Changing a minibinder against a cupin protein from Ewingella americana

The starting design is a helical minibinder of 70 residues that lays its first two helices against its target, a cupin type-2 domain-containing protein from Ewingella americana.

Target sequence: MINAQLINNNADWLDVLGPKIKVLTPTDSQDDDYSVLLATIGPGVAIPLHSHQDRETFYILAGVVQGFVDGEWQELNQGGVLDIKNGKDHAWRNVSDQEASILIVTTNKMKDFFLEIGKPPSDTFAPPAPEDMANLFTAAQRYGYQLASPEQNAAIGLVLPF

Starting binder: MDKKTLELIERLAKLDSDSLEEFFMFLYPQGEEISDEEYEELLKKMDPEEAENFKKAYERFEKKKEERKR

A model of the two together, with the target as the first chain:
Amino acid sequence: MINAQLINNNADWLDVLGPKIKVLTPTDSQDDDYSVLLATIGPGVAIPLHSHQDRETFYILAGVVQGFVDGEWQELNQGGVLDIKNGKDHAWRNVSDQEASILIVTTNKMKDFFLEIGKPPSDTFAPPAPEDMANLFTAAQRYGYQLASPEQNAAIGLVLPF
Amino acid sequence: MDKKTLELIERLAKLDSDSLEEFFMFLYPQGEEISDEEYEELLKKMDPEEAENFKKAYERFEKKKEERKR
């Protein structure tokens, strides 16, 4: 039995201010209930504390990452699952020396947000440009996404990128 | 501070004071701060609502900057 649609795995990677993502499901359809993404989090990379109503389910494909939810950091490795809904605050960090990869199932709205803020990846490490941060703040407000303050991130052990 | 960054400050002043405050906190570790002259020039370009956001954001940024030096 052949699947109804074969997805082209040559979709472009996007840098989303640290982690990278690749959208595996069609990017231009509004008929879908969800989107499937592949994500990587490099060594020392963090996703700061934030919240949104869009559900995200994370399945760890490889490596080791830490996820913050319900007031605690939890460590996950291959096969681990974190399912975030109900507007819960969450964050991620990779404190290991190896890249981690994650399969993400989420809403089309969240996929559109990533496509909006994402940039082609660079071979050289660079912190976000001021324009990238301004665009993040602008898009987050438009999508109704809540970004935690530097103080809130510091309270859970995260230093915001500079 | 270069002109592009000053324009981003103006844009975020239109958005809200919380975002602009976080933007100042993002710039500071990179050695980017507005001068007194730039502060006044930015205010001249702003309508009352934007100016309110800008003043509030900058005041809160200055307080947080001083608190972090401890």

Binder residues L8, L12 and L15 in helix 1, with F23 and F26 in helix 2, cover a largely nonpolar target patch around P130, M133, A134 and F137. Helix 2 also reaches target P150 and F162, and helix 4 meets target E151. All structures and effects described here come from a prediction model, not from measurement, and real binding may differ.

1. What happens with F23Y, which adds a hydroxyl to a helix 2 ring resting on target P130, M133 and F137? Predicted binding is reduced, so the starting design remains the incumbent, the best design so far. The variant cannot be placed reliably on the target, but a hydroxyl may be costly to bury among such nonpolar neighbors.

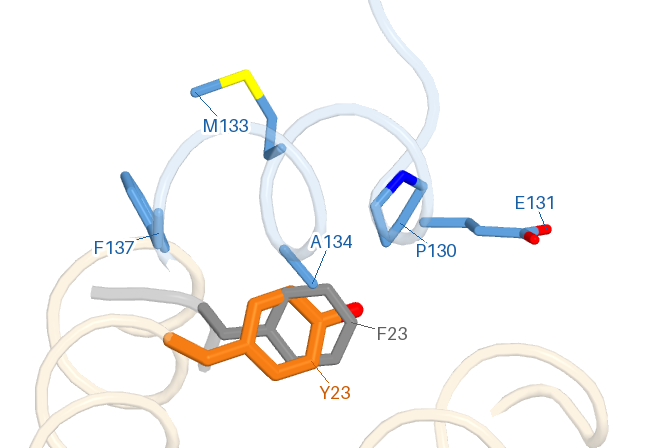
F23Y beside target P130, M133 and F137, with the old side chain gray, the new one orange and target residues blue. In every panel, a dashed line is a polar contact in that particular model; some don't hold up in repeat predictions, and the text doesn't count them.

2. Do E21H in helix 2 and D47T in a loop matter, when neither original residue keeps steady contact with the target? Together they are predicted to be about neutral, and neither is kept. The variant's placement is uncertain, and the pair does not reveal what either change would do alone.

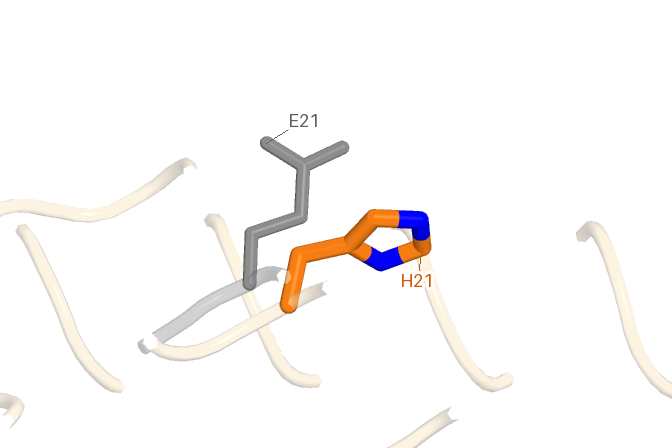
E21H on the binder, with no target residue near enough to draw.

3. Binder R11 in helix 1 lies against target A134 and hydrogen-bonds to its backbone and to N135; how does R11I fare? It underperforms in silico and is dropped. No trustworthy arrangement emerges, but an isoleucine side chain cannot donate hydrogen bonds, so losing those polar links is a plausible cause.

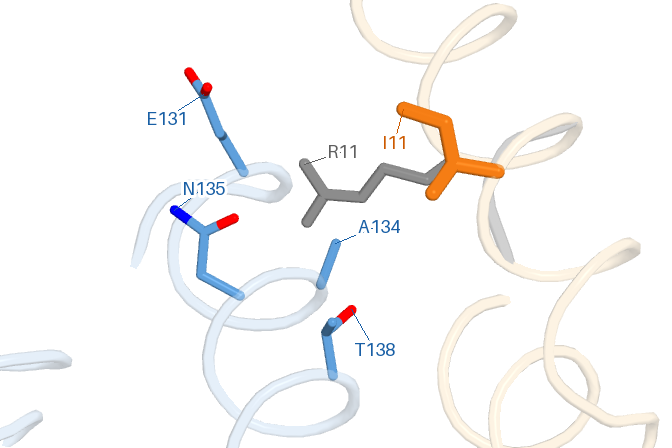
R11I in superimposed designs, near target E131, A134, N135 and T138.

4. What comes of pairing L15Y, at a helix 1 leucine touching target F137 and Q141, with Q30E, at a helix 2 glutamine that has no consistent target partner? Predicted binding is essentially unchanged, and the incumbent stays. The new contacts are unresolved, so both changes may be tolerated or their effects may cancel.

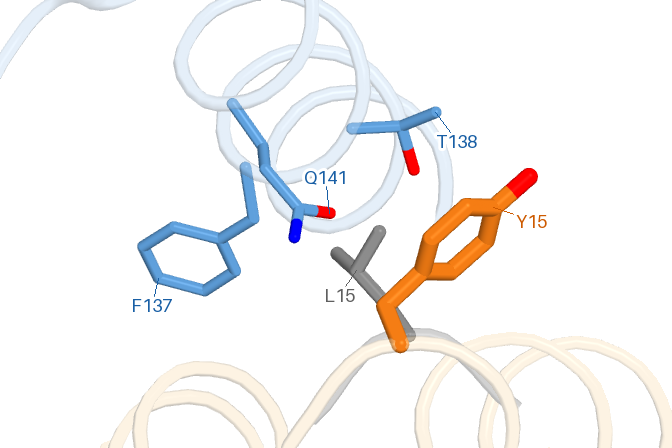
L15Y in superimposed designs, near target F137, T138 and Q141.

5. Binder D18 in helix 2 has no lasting target contact, while K64 in helix 4 forms a salt bridge with target E151; what do D18N and K64F do together? Predicted binding is improved, and this design becomes the incumbent. N18 grazes target S149 and P150, and F64 meets target F162. Binder M25 and Y28 also reach F162 as F26 leaves it, and binder K4 gains a salt bridge to target E131. Extra nonpolar contact may outweigh the lost E151 bridge, though this round cannot divide the credit.

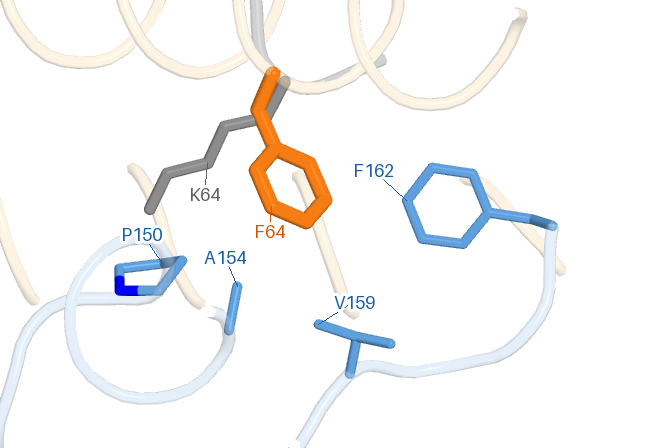
K64F in superimposed designs, with target P150, A154, V159 and F162.

6. With binder E21 now lying against target P150, what is the effect of the nonpolar replacement E21M? The change is predicted to be strongly deleterious, and E21 stays. The variant has no dependable placement, so contacts cannot explain the loss. Evidently, sitting beside a proline is not enough to make a position favor methionine.

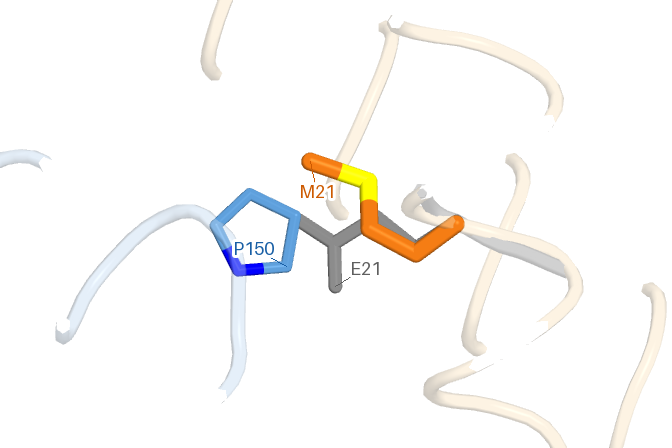
E21M in superimposed designs, next to target P150.

7. How does the design respond to P29R, at a helix 2 proline that only brushes target F162? It far outperforms the incumbent in silico and takes its place. R29 lies along target L160 and F162 and hydrogen-bonds to the F162 backbone. Binder F26 returns to F162, M25 and Y28 leave it, and F64 shifts from it to target P150 and E151. Arginine probably helps by reaching a backbone that proline cannot bond to, and removing proline may also relax the helix.

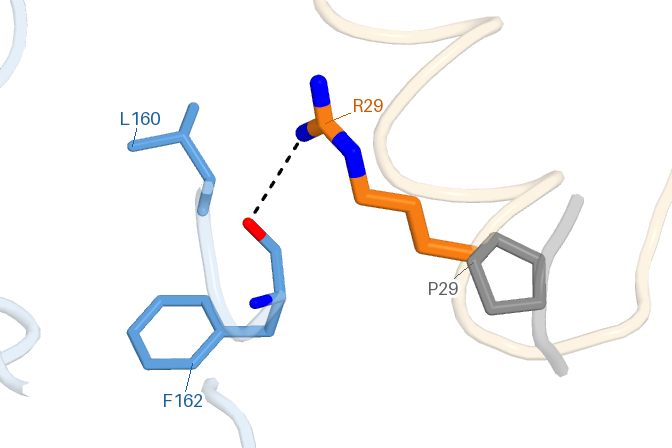
P29R alongside target L160 and F162.

8. Binder L8 in helix 1 sits against target P130, E131 and A134; what follows from L8M, which keeps it nonpolar? Predicted binding is sharply reduced, and leucine is retained. M8 still touches E131 and A134 but no longer P130. The branched leucine seems to fit against the proline ring in a way that the slimmer, more flexible methionine does not.

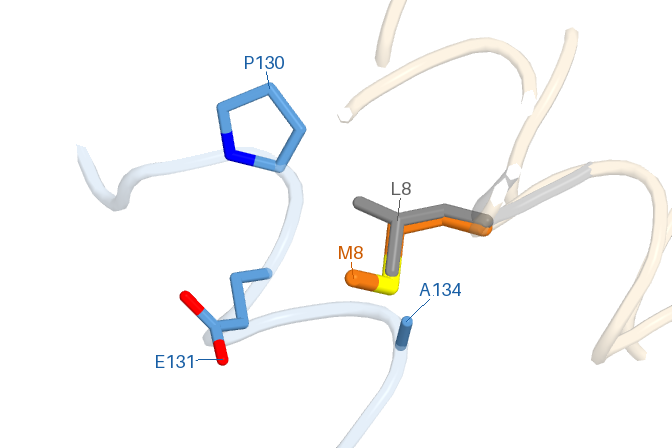
L8M with target P130, E131 and A134.

9. What about E22M, at a helix 2 glutamate that leans on target F137? This is predicted to be strongly beneficial and gives a new incumbent. M22 spans target F137, L147, P150 and F162. Binder N18 now rests on target S149 and hydrogen-bonds to the L147 backbone, and binder R29 adds a bond to the L160 backbone, though binder L27 loses target P130. The likely reason is that a flexible, uncharged chain fills a nonpolar hollow poorly suited to a carboxylate.

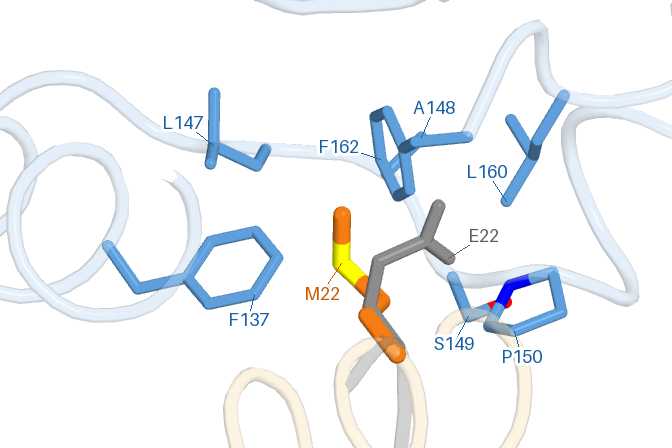
E22M among target F137, L147, P150, L160 and F162.

10. Binder F64 now covers target P150, E151 and A154; what happens when F64K restores the original lysine? The variant underperforms by a wide margin in silico, so F64 stays. K64 only skims E151, without its earlier salt bridge. Binder N18 also loses its hold on target L147 and S149, and binder E21 leaves P150. In this design, the ring appears to seat that whole side of the interface.

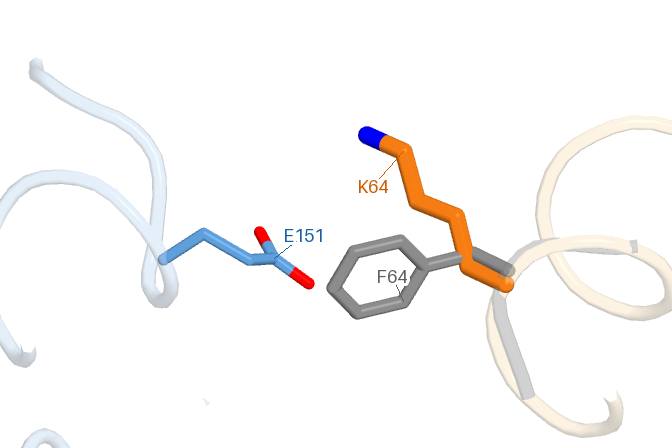
F64K in superimposed designs, near target E151.

11. In helix 2, M22 touches target F137, L147, P150 and F162, and F23 touches target P130, M133 and F137; how do M22G and F23W fare together? Predicted binding is greatly reduced, and both are discarded. The model cannot settle on a placement. Glycine removes a side chain and tends to weaken helices, while tryptophan adds bulk, so either or both could be responsible.

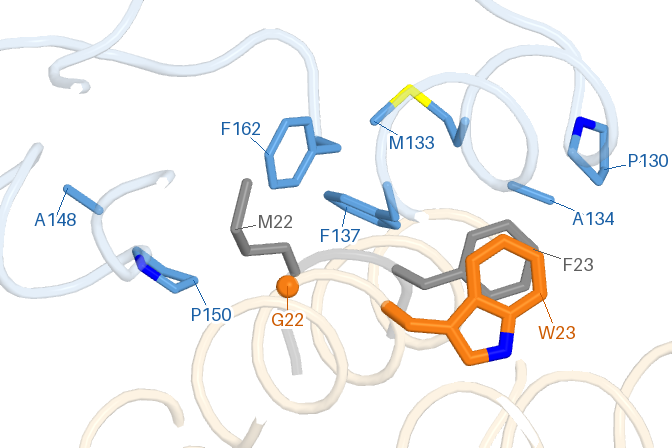
M22G and F23W with target P130, M133, F137, P150 and F162.

12. Binder E21 touches target P150 but sits near the like charge of target E151, so what does the uncharged E21N bring? It is predicted to be deleterious and is not kept. N21 makes only glancing contact with P150 and E151, although binder R11 gains a hydrogen bond to target T138. Weaker contact with P150 may cost more than the relief of repulsion earns. Length cannot be the whole story, since the long methionine also fares poorly here.

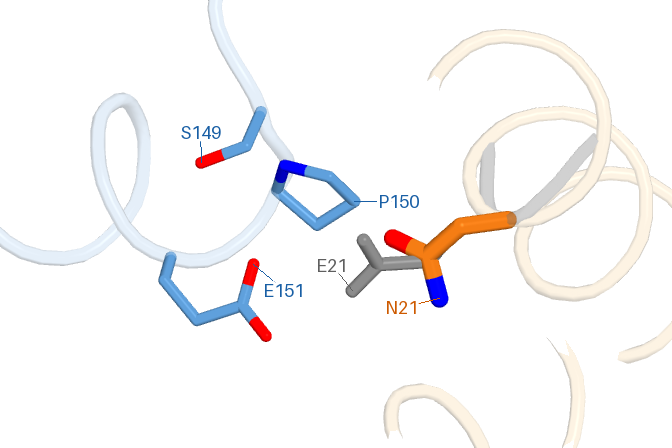
E21N beside target S149, P150 and E151.

13. R60 in binder helix 4 forms a salt bridge with target E151; does R60K, which keeps the charge, make a difference? Predicted binding is about unchanged, and the incumbent keeps R60. K60 scarcely reaches E151, and binder R29 loses its bond to the target L160 backbone. This suggests that neither link contributes much here.

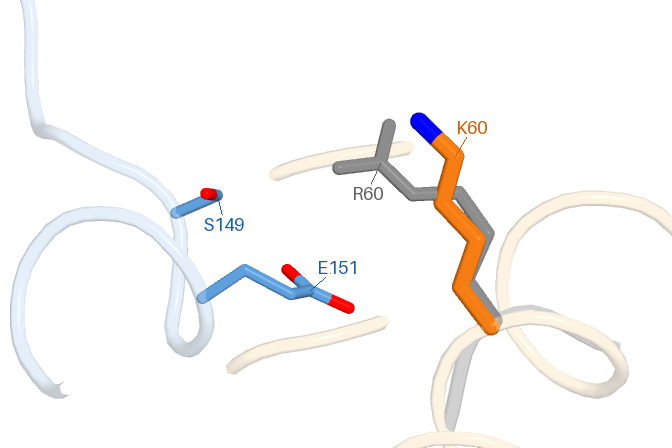
R60K near target S149 and E151.

14. What does F23W do alone, enlarging the ring that meets target P130, M133 and F137? The design markedly underperforms in silico and is set aside. W23 keeps those partners and adds A134, but binder R11 loses its contact and backbone bond with A134, and binder M22 trades target L147 for L160. The larger ring probably displaces its neighbors, so an added contact need not mean a better fit.

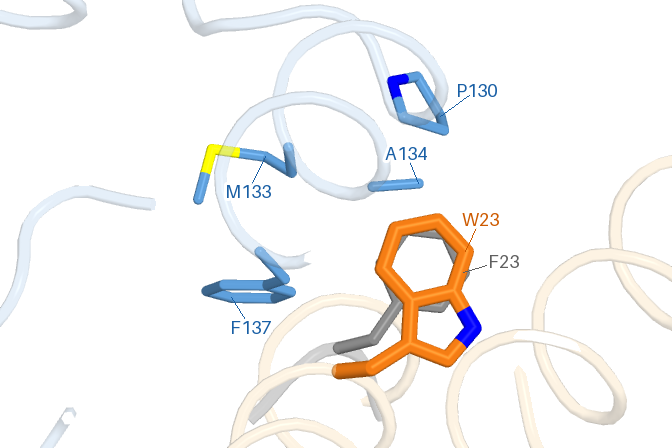
F23W against target P130, M133, A134 and F137.

15. Binder L12 in helix 1 meets target A134 and F137, and F26 in helix 2 meets target P128, P130, M133 and F162; what results from L12Y with F26L? The pair is predicted to be strongly deleterious, and neither is carried forward. The new arrangement is too uncertain to read. Tyrosine may crowd one site, or leucine may underfill the other, but the effects cannot be separated.

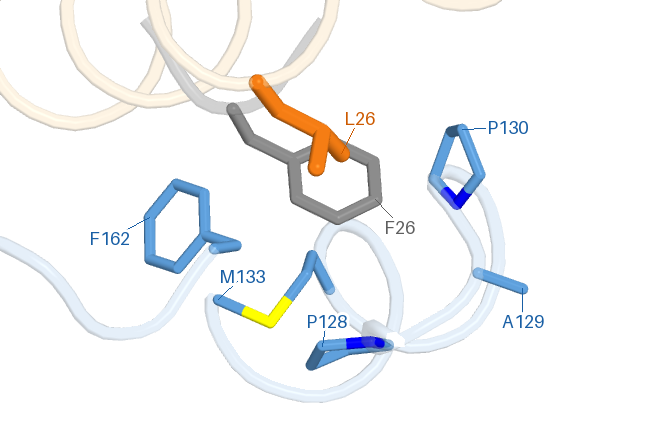
F26L with target P128, P130, M133 and F162.

16. How does F23I fare, putting a smaller, branched side chain where the ring contacts target P130, M133 and F137? Predicted binding is much reduced, and F23 remains. I23 reaches only F137. Binder R11 loses target A134 and binder Q30 loses target P127, although binder L27 regains P130. Taken with tyrosine and tryptophan, this suggests a site closely matched to phenylalanine in size, shape and nonpolar character.

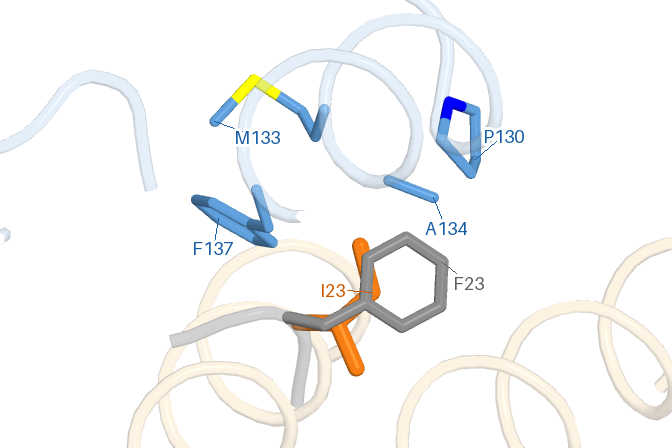
F23I beside target P130, M133, A134 and F137.

17. Binder L15 lies against target F137 and the polar T138 and Q141; what does L15R do in this mixed setting? It underperforms the incumbent in silico, so leucine stays. R15 keeps only Q141. Binder R11 again loses target A134, binder M22 swaps L147 for L160, and binder L27 picks up P130. Covering F137 is probably this position's job, which would also fit the apparent tolerance of tyrosine in round 4.

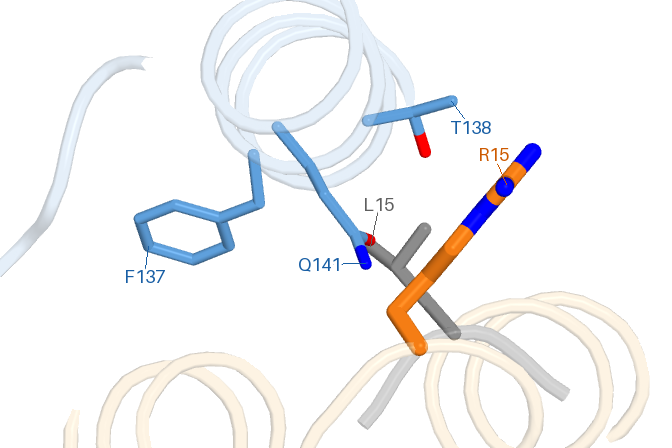
L15R near target F137, T138 and Q141.

The best design overall is the incumbent from round 9. It carries D18N, E22M, P29R and K64F, and far outperforms the starting design in silico, with a confidently predicted interface.

Final binder: MDKKTLELIERLAKLDSNSLEMFFMFLYRQGEEISDEEYEELLKKMDPEEAENFKKAYERFEKFKEERKR

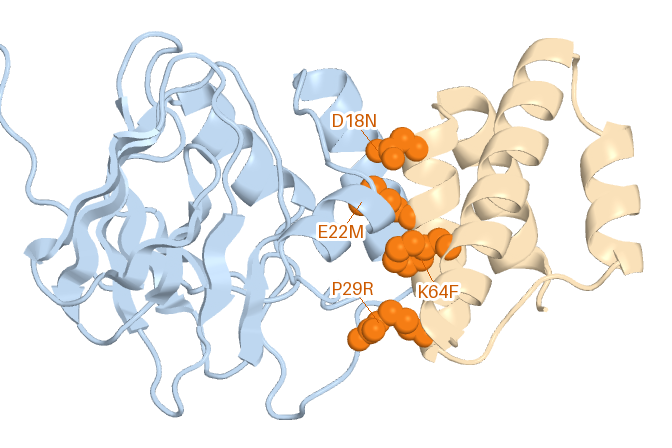
The final complex, with the target pale blue, the binder pale orange and the side chains from D18N, E22M, P29R and K64F as orange spheres.

The predictions favor a binder that covers this target's nonpolar surface with closely fitted side chains. Leucines at binder positions 8, 12 and 15 and phenylalanines at 23 and 26 cover the patch around target P130, M133, A134 and F137, with single changes supporting the choices at 8, 15 and 23. Methionine at 22 links target F137 to L147, P150 and F162, and phenylalanine at 64 extends the cover to target A154.

Around that core, the predictions favor arginines at 11 and 29, which reach the target's backbone, and glutamate over methionine or asparagine at 21. Binder N18 also bonds to the target's backbone, though its own contribution is untested, and position 60 accepts arginine or lysine. The changes to avoid are charge at 15 or 22, lysine at 64, isoleucine at 11 and proline at 29, along with mild-looking swaps that alter a close fit: methionine at 8, and tyrosine, tryptophan or isoleucine at 23.